Biochemist: The target is a haloacid dehalogenase from Actinomycetaceae, and the site is chemically mixed. A helix offers small apolar side chains with charged ones close by, while the neighboring strands and loops expose backbone that wants hydrogen-bonding partners. A binder has to cover the grease without stranding the charges or the backbone. The binder here is an 88-residue minibinder. Every structure and every outcome we discuss is a computed prediction; nothing has been measured.
Target sequence: MSGGRTLRPALFDVDGTLVDSMDAVAETFDRIMREEAGIVHPREYYRRFVGPPLPESFAELGVDPGYFVGAYRRLYSARELELGLFDGIEAMLERLHEAGVPMAIATSKRTEAAVALVERLGIARRFVAVCGADESRGRTAKHWIVGDALEALEAAGVDASNAVMVGDRKYDVDGAAAHGLPTVLVRWGAAPEEEYALAWRTAETPGQLADLLICGVS
Starting binder, the first incumbent: MSKDKNKNRLIQFVVELEDGEKFEPGFRRKVGKVKLSYQPGEDRLVIYILDSEDLDEDEIIDLIREVLKEHYGTDDFTIKKVREVELQ

Predicted starting complex, target first:
């Protein structure tokens, strides 16, 4: 008889998945590296830094993370106020809500910044919990944050044993895999092409993603 | 030297599937302190190992074969390590 699997609850990354922040992130890196380090890369190069924690990104760029993270955040704060959702995300979240799919956020963005962003964008009500990095406790790697989201869902009475991660980068895959969860990578995000082979599934559009999460797989 | 002892390793393996084979969408198995999850793709099964036992690669492959045999009735699959990630 029916052996379909439910794919719920759903855990979402923010930057590059729900929020169209890739240009803002790339521009901010480009400006900081040009102005503070005299280093020039094509703007598109910096899209690779949508997803990983800022200190690791600046270390990879060969500069002092202590200075550069602060400079980045100061410059980025104005751009963050202008960020919007990708086309189709609001409709997708509504469809998932109406279908009874519980949702939570698991993001490498600092928790307080993630909360402020989703509240400003009017989507906070869709999520049981908004979980991000806790730098004061050193809990910044995605697997910690996914764990926090699962714990929050269970505390709210949601059975998270069939949870699925939705993200756009390998960090989402790895964070979810540490908890035995599959990941859907969205193709509208920041991932280099080779990262898609790491995912359980990919989605071309928010509509397809909603279809997958609502209808499940057989 | 304790290079073989990494309790925070995530190791990815791929199992190649024969034509027409299907695996159920993701399930999880714990063997001792080692966790496995199976995440089928179109033509392969992706297996993640969260290693807290400091097993070497051959031991992990043997564990994967045991689990596959128990779950699918056979362990006659090609199993390849794809990558290893230290979790922070």
């Amino acid at each position: 008889m029916s052996g379909g699997r439910t794919l719920r609850p759903a855990l979402f990354d923010v930057d590059g998945t729900l929020v169209d922040s890739m240009d803002a992130v790339a521009e901010t890196f480009d400006r900081i590296m040009r102005e503070e380090a005299g280093i020039v890369h094509p703007r598109e190069y910096y899209r690779r830094f949508v997803g990983p924690p800022l200190p690791e990104s600046f270390a990879e760029l060969g500069v002092d993370p202590g200075y550069f993270v602060g400079a980045y955040r100061r410059l980025y704060s104005a751009r963050e106020l202008e960020l919007g959702l990708f086309d189709g995300i609001e409709a997708m979240l509504e469809r998932l809500h109406e279908a009874g799919v519980p949702m939570a956020i698991a993001t490498s963005k600092r928790t307080e910044a993630a909360v402020a962003l989703v509240e400003r964008l009017g989507i906070a009500r869709r999520f049981v919990a908004v979980c991000g990095a806790d730098e004061s406790r050193g809990r910044t790697a995605k697997h910690w944050i996914v764990g926090d989201a699962l714990e929050a869902l269970e505390a709210a009475g949601v059975d998270a044993s069939n949870a699925v991660m939705v993200g756009d980068r390998k960090y989402d895959v790895d964070g979810a895999a540490a908890h035995g969860l599959p990941t859907v990578l969205v193709r509208w995000g920041a991932a280099p092409e080779e990262e898609y082979a790491l995912a359980w599934r990919t989605a071309e559009t928010p509509g397809q993603l909603a279809d997958l999460l609502i209808c499940g797989v057989s | 030297m304790s290079k073989d002892k990494n309790k925070n390793r995530l190791i990815q393996f791929v199992v190649e599937l024969e034509d027409g084979e299907k695996f159920e969408p993701g399930f999880r198995r714990k063997v001792g302190k080692v966790k496995l999850s199976y995440q089928p793709g179109e033509d392969r099964l992706v297996i993640y190992i969260l290693d807290s036992e400091d097993l070497d690669e051959d031991e992990i492959i043997d564990l994967i074969r045991e689990v596959l045999k128990e779950h699918y009735g056979t362990d006659d699959f090609t199993i390849k390590k794809v990558r290893e990630v230290e979790l922070q």

Biochemist: Begin with P40→A in the binder. What binding outcome do you expect relative to the incumbent?

Structural biologist: Likely comparable to the incumbent, so the start stays. P40 sits on the binder's third strand, where its backbone hydrogen-bonds to target W200. A40 only grazes W200 and R201, and binder R28 loses its bond to the backbone of target S161. Those losses would suggest weaker binding, so the contacts don't explain the predicted tie.

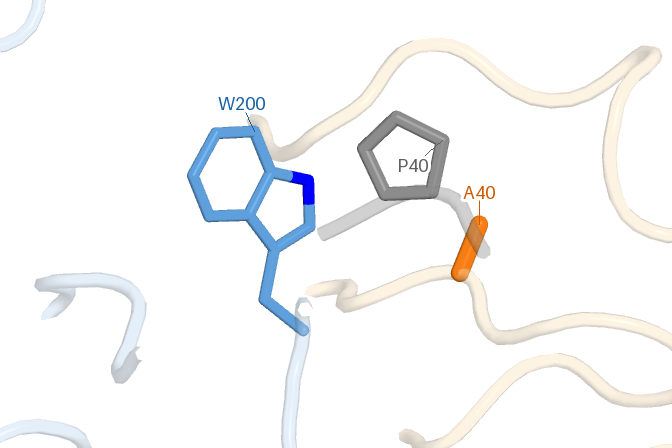
Close-up of P40→A with target W200; the old side chain is gray, the new one orange and the target's residues blue. Throughout, dashed lines are the polar contacts of just the one model drawn; the description keeps to bonds found in a majority of the models.

Biochemist: Next, a triple mutant of the starting design: E24→N + R83→M + Q88→K. Tighter, looser, or the same?

Structural biologist: Looser, by a wide predicted margin, and the start remains the incumbent. R83, on the fifth strand, forms a salt bridge with target D174 and lies against L198. Q88, near the C-terminus, bonds through its backbone to W144, while E24 has no steady contact. The mutant has no reliable predicted pose, so its new contacts can't be read. Methionine carries no charge to answer D174, which may matter, but three mutations arrived together and none can be singled out.

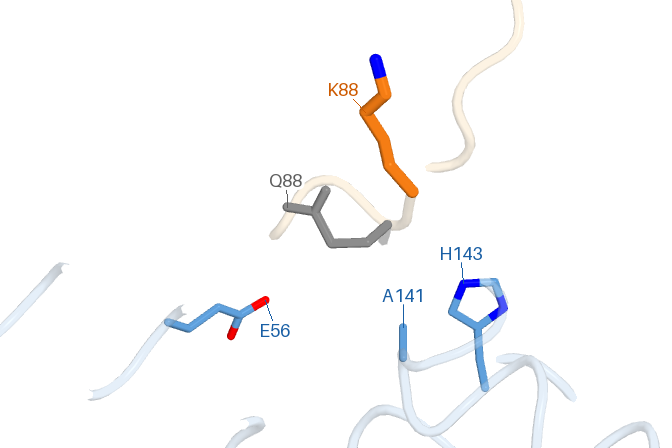
Close-up of Q88→K, with the mutant laid onto the earlier design's pose, near target E56, A141 and H143.

Biochemist: Still on the starting design, consider P25→L + R83→E + V85→L. Would the complex be more or less stable?

Structural biologist: Less stable, with a large predicted loss; the incumbent is unchanged. Before the change, P25 lightly touches target W200 and V85 lightly touches D174, while R83 holds its salt bridge to D174. Afterward the model can't place the binder with any certainty. Glutamate would set a negative charge where a positive one had met D174, a likely source of repulsion, though the two leucines could contribute.

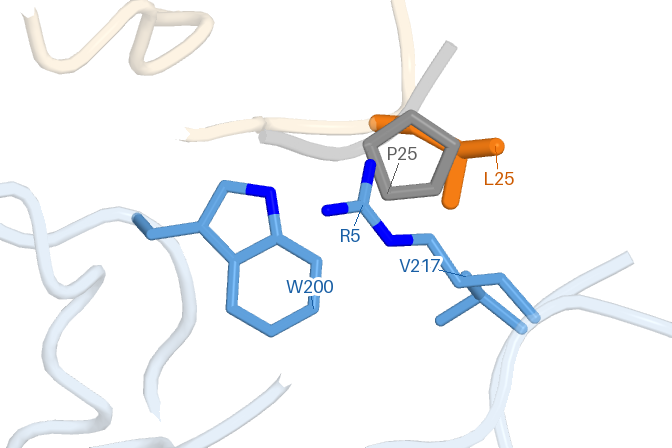
Close-up of P25→L with target R5, W200 and V217.

Biochemist: Now S37→D alone, on the third strand. Does it bring about stronger binding than the incumbent's?

Structural biologist: No; predicted binding matches the incumbent, which stays in place. S37 rests against target G180, and D37 does the same. Nearby, P40 gains a backbone bond to R201, while R28 no longer lies against G180. My inference is that this spot tolerates a small polar side chain, charged or not.

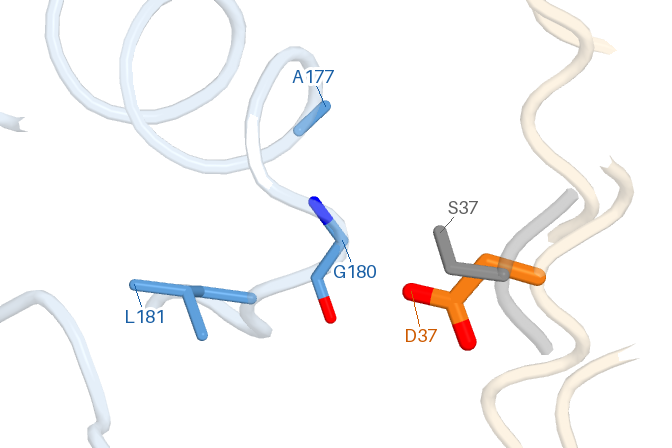
Close-up of S37→D with target A177, G180 and L181.

Biochemist: R83→F tests that fifth-strand arginine by itself. Should we consider it a downgrade from the starting design?

Structural biologist: Yes, a downgrade, and a large one by prediction. The start is retained. R83's salt bridge to target D174 and its contact with L198 give way to a mutant with no trustworthy pose. Phenylalanine could still offer grease to L198, but it has no charge for D174. Since nothing else changed, the loss belongs to this mutation; the missing positive charge is the likely reason.

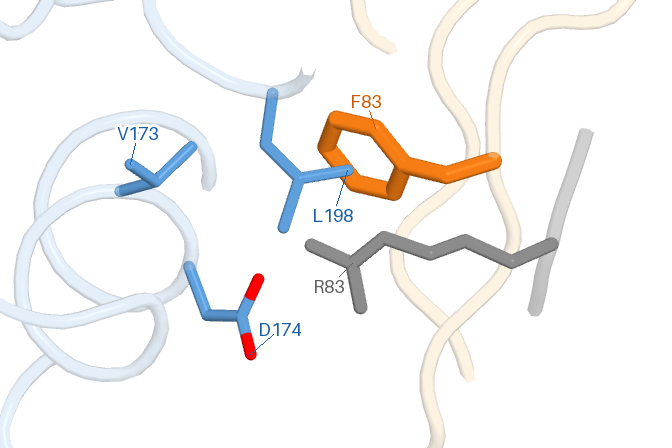
Close-up of R83→F with target V173, D174 and L198.

Biochemist: Take another arginine, on the second strand: R28→F in the starting design. What is the expected outcome?

Structural biologist: Likely comparable to the incumbent, so nothing is carried forward. The R28 side chain hydrogen-bonds to the backbone of target S161 and G180 and also lies against G180. F28 gives up the hydrogen bonds but keeps the G180 contact. Presumably that remaining contact is enough, and the arginine's polar bonds are worth little here.

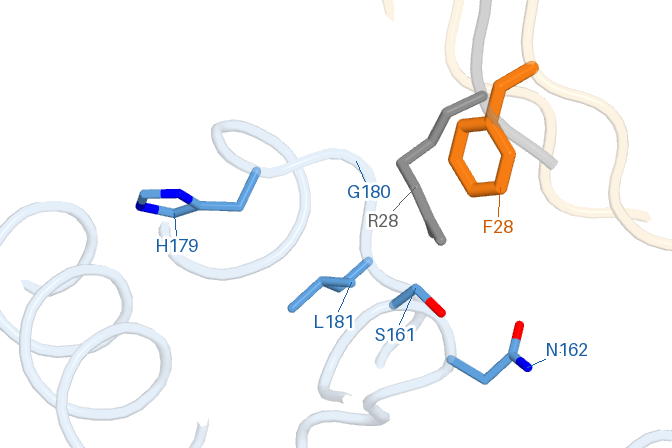
Close-up of R28→F with target S161, N162, H179, G180 and L181.

Biochemist: Then L10→M + R28→Q + Q88→N, again on the starting design. Tighter, looser, or the same?

Structural biologist: The same, as predicted, and the start stays. On the first strand, M10 covers target D174 and A177 just as L10 did. Q28 loses all steady contact. N88 keeps the backbone bond to W144 and adds one to H143. Methionine is also apolar and similar in size to leucine, which probably explains why position 10 accepts it. Small opposing effects could still be hidden in the combination.

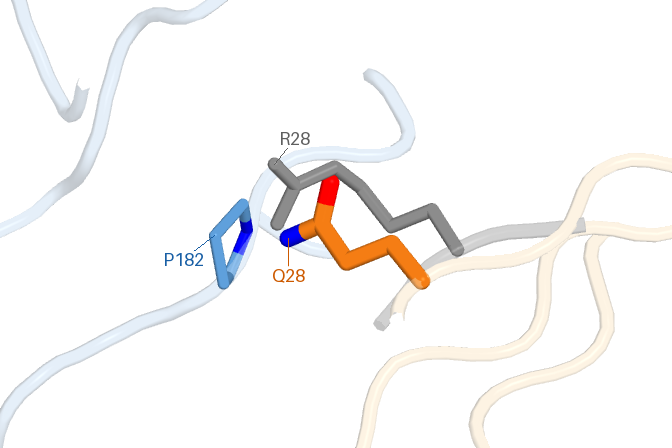
Close-up of R28→Q, with the old binder laid onto the new pose, near target P182.

Biochemist: Stay at position 10, but with a charge: L10→K in the starting design. Would the complex be more or less stable?

Structural biologist: Less stable, by a large predicted margin, so L10 is kept. Leucine covers target A177 and the neighboring D174; with lysine, no dependable pose remains. One might hope lysine would pair with D174, but the prediction gives no support for that. A charged side chain is probably a poor replacement for grease against A177.

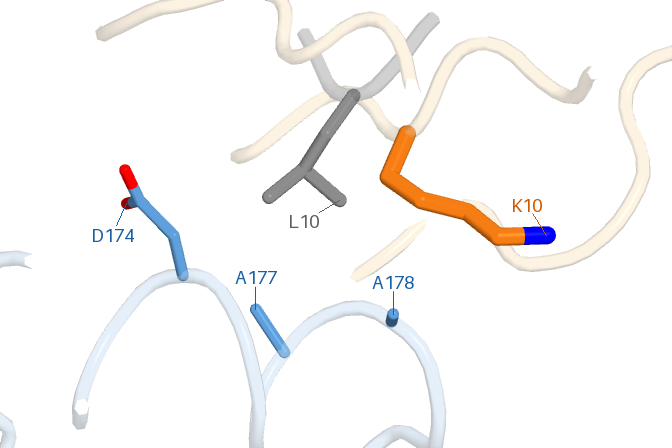
Close-up of L10→K with target D174, A177 and A178.

Biochemist: Return to position 40 with a different side chain: P40→V in the starting design. Does stronger binding result?

Structural biologist: Yes, stronger binding is predicted, a plain gain, and P40→V becomes the new incumbent. V40 keeps the backbone bond to target W200 and adds one to R201. That extra bond can't be the whole story, because S37→D gained it too without benefit. Nor is losing proline enough, since alanine only tied. Valine's larger apolar side chain may help, but the contacts don't settle it.

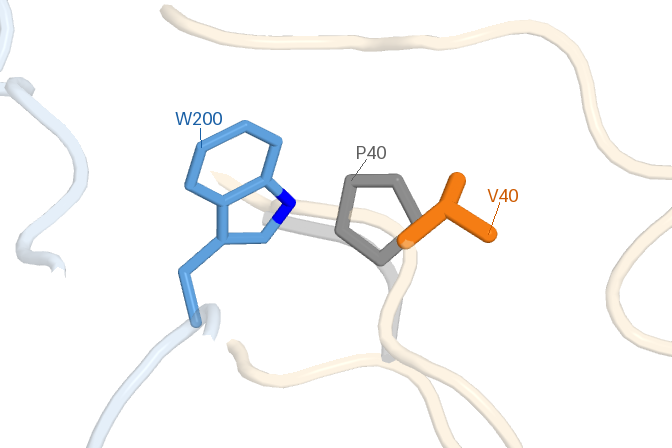
Close-up of P40→V with target W200.

Biochemist: On the V40 incumbent, try L10→F + L50→I + V85→L. Is this mutant a downgrade?

Structural biologist: Yes, a downgrade, predicted to be large; V40 remains the incumbent. L10 covers target D174 and A177, L50 on the fourth strand brushes A178, and V85 brushes D174. None of the replacements can be judged in place, because the predicted pose is lost. Phenylalanine's bulk may be too much beside A177, but the trio doesn't isolate it.

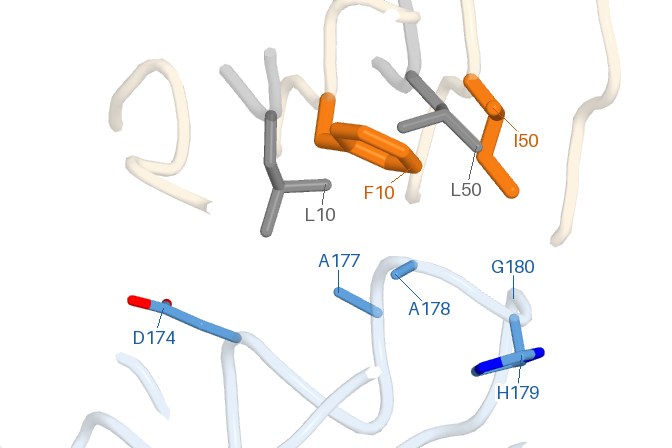
Close-up of L10→F + L50→I with target D174, A177, A178, H179 and G180.

Biochemist: Against the same V40 design, what do you expect of Q12→V + R28→Y + Y48→L?

Structural biologist: Likely impaired, and severely, relative to the incumbent, which is kept. The Q12 side chain hydrogen-bonds to the backbone of target L198, Y48 covers V173 and A177, and R28 bonds to the backbone of S161. The mutant gives no usable pose. Valine can't make Q12's side-chain bond, and leucine lacks Y48's aromatic ring, so either could hurt. Position 28 accepted phenylalanine earlier, which makes it a weaker suspect, but not a cleared one.

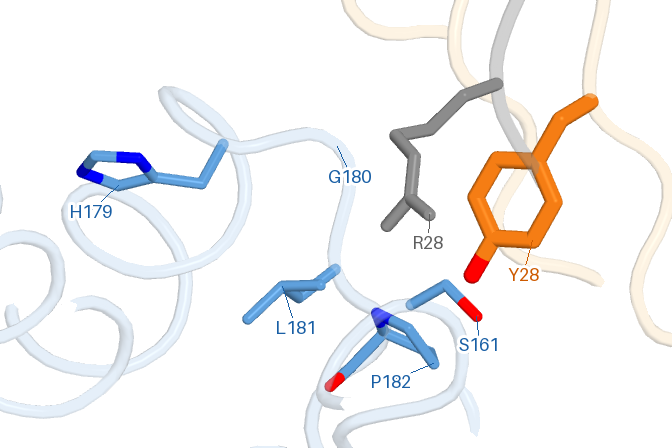
Close-up of R28→Y with target S161, H179, G180, L181 and P182.

Biochemist: Q88→N was part of an earlier combination. Alone on the V40 incumbent, is it tighter, looser, or the same?

Structural biologist: Looser, a plain predicted loss, so Q88 stays. Yet both residues make backbone hydrogen bonds to target H143 and W144. The listed contacts are identical and don't explain the drop. Asparagine is one carbon shorter, but tying the loss to that would be a guess.

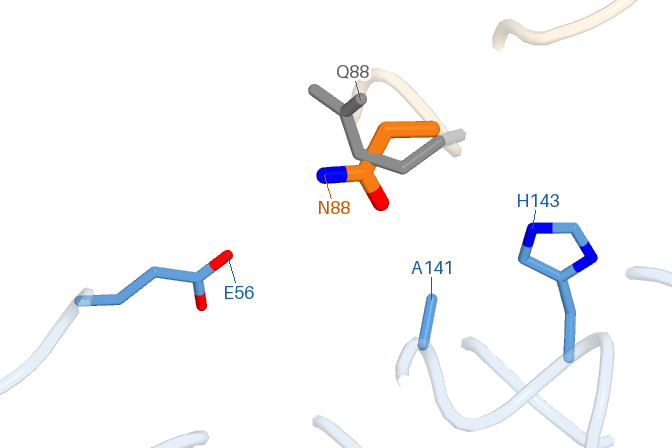
Close-up of Q88→N with target E56, A141 and H143.

Biochemist: Now the triple Q39→H + V40→K + V46→I on the V40 incumbent. More stable or less?

Structural biologist: More stable, with a large predicted gain, and all three mutations carry forward as the new incumbent. Q39 lies against target P182 and W200; H39 keeps P182 and adds a side-chain hydrogen bond to the backbone of G180. K40 retains the backbone bond to W200 but drops the one to R201. I46, on the fourth strand, still makes only light contact, now with A199 and W200. Elsewhere, V85 settles against D174. The new histidine bond is the clearest addition and may help, but the credit can't be divided among the three.

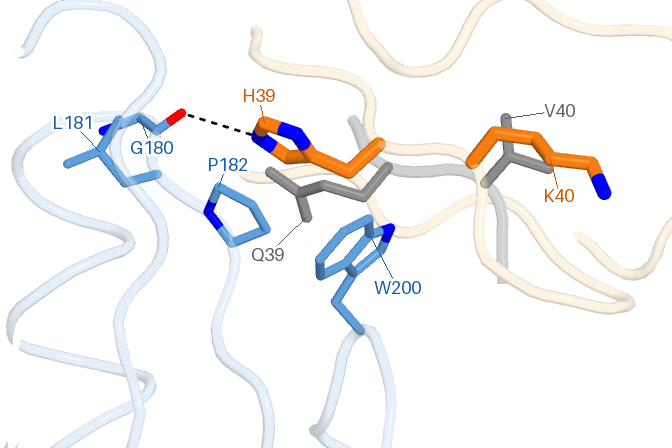
Close-up of Q39→H + V40→K with target G180, L181, P182 and W200.

Biochemist: From this H39/K40/I46 incumbent, K40→V + Y48→F + L50→Q. Does binding get stronger?

Structural biologist: No; binding is predicted to match the incumbent, which stays. V40 keeps the backbone bond to target W200. F48 still covers A177 and also reaches V173, and Q50 still lies against A178. H39 picks up W200, and R83 no longer sits near the like charge of K170. Phenylalanine keeps the aromatic ring, so the tyrosine's hydroxyl is probably not essential, unless another change offsets its loss.

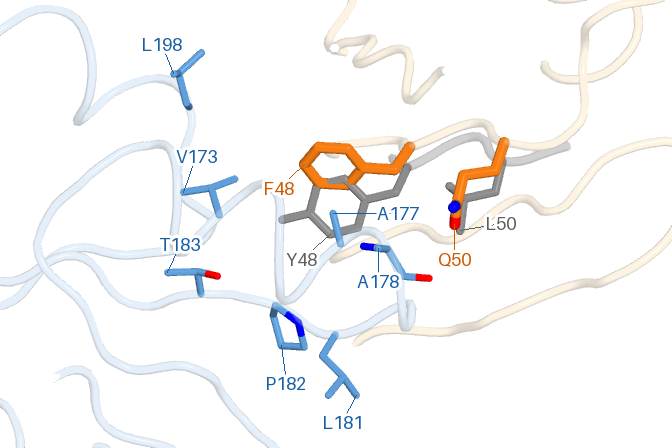
Close-up of Y48→F + L50→Q with target V173, A177, A178, L181, P182, T183 and L198.

Biochemist: L50→F by itself, on the same incumbent: is it a downgrade?

Structural biologist: Yes, a plain downgrade by prediction, and L50 is retained. F50 still touches target A178, and I46 gains W200. However, V85 comes away from D174 and L87 from A178. The larger ring may be crowding its neighbors out of their contacts.

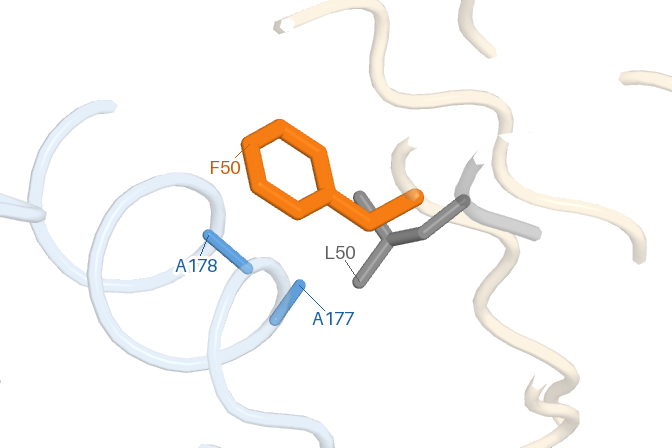
Close-up of L50→F with target A177 and A178.

Biochemist: And D19→E + K40→V + Q88→N on that incumbent. What outcome do you expect?

Structural biologist: Likely impaired relative to the incumbent, a plain loss, so none of it is kept. Position 19 has no steady contact before or after. V40 bonds through its backbone to both target W200 and R201. N88 loses the light contacts Q88 had with A141, H143 and W144. In addition, R44 drops its side-chain bond to the backbone of A199, and L50 leaves A178. Q88→N also lost ground when tested alone, so it is the likelier culprit, though not a proven one.

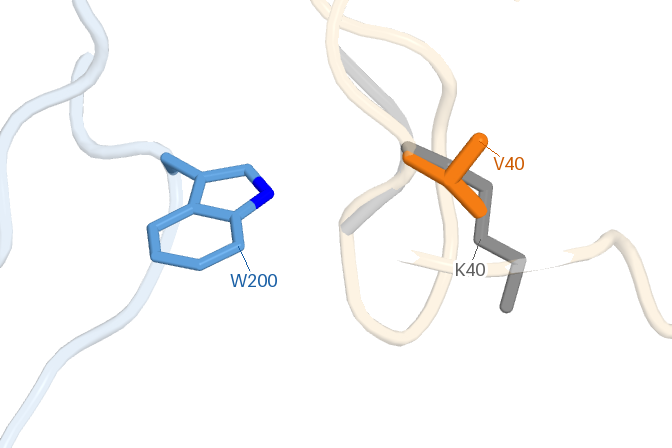
Close-up of K40→V with target W200.

Biochemist: Consider L10→V + S37→L + H39→I on the same incumbent. Tighter, looser, or the same?

Structural biologist: Looser, by a large predicted margin, and the incumbent stands. L10 covers target D174 and A177, S37 rests on G180, and H39 bonds to the backbone of G180 while touching P182. With all three replaced, the pose can't be predicted reliably. Isoleucine can't make histidine's side-chain hydrogen bond, and valine is smaller than leucine. Either might contribute, and the combination doesn't say which.

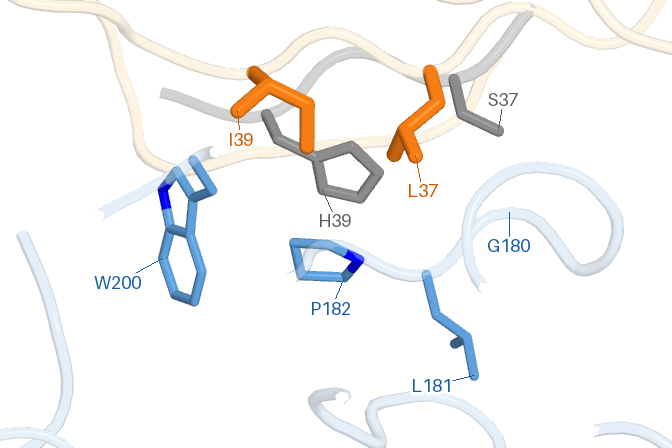
Close-up of H39→I + S37→L with target G180, L181, P182 and W200.

Biochemist: That ends the series. Which design stands at the end?

Structural biologist: The Q39→H + V40→K + V46→I mutant. Relative to the start, it carries Q39→H + P40→K + V46→I, and its predicted binding is far better.
Final binder: MSKDKNKNRLIQFVVELEDGEKFEPGFRRKVGKVKLSYHKGEDRLIIYILDSEDLDEDEIIDLIREVLKEHYGTDDFTIKKVREVELQ

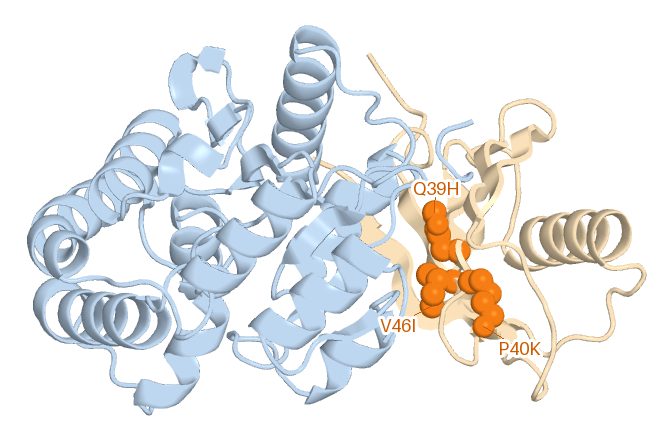
The whole final complex, with the target in pale blue, the binder in pale orange, and the side chains that differ from the start as orange spheres.

Biochemist: So what does this target want from a binder?

Structural biologist: The predictions favor a positive charge at position 83, facing target D174. Arginine is the only residue that worked there: phenylalanine failed alone, and methionine and glutamate failed in company. Position 10 wants medium-sized grease over A177. Leucine serves, methionine was tolerated in a combination, and lysine is one to avoid. Phenylalanine and valine appeared only in failed combinations, so they remain doubtful.

Biochemist: And the fourth strand?

Structural biologist: At 48, an aromatic over A177 looks best. Tyrosine works and phenylalanine held up in company, while leucine was part of a failure. At 50, leucine suits A178; phenylalanine alone weakened predicted binding, and glutamine passed only in a combination. R44 also bonds to target backbone, but it was never varied.

Biochemist: What about the exposed backbone and the edges?

Structural biologist: Keep polar side chains that can reach it: Q12 toward L198, and H39 toward G180. Support for both is indirect, since their apolar replacements failed only in groups. At 40, valine beat proline and alanine did not; lysine arrived with the largest gain, but its own share is unknown. Position 28 is forgiving, since losing the arginine's bonds cost nothing with phenylalanine. At 37, serine or aspartate will do, with leucine in doubt. Keep glutamine at 88, because asparagine alone cost predicted binding for reasons the contacts don't show. Above all, avoid losing the charge at 83 or placing one at 10: each of those single changes was enough to lose the predicted pose.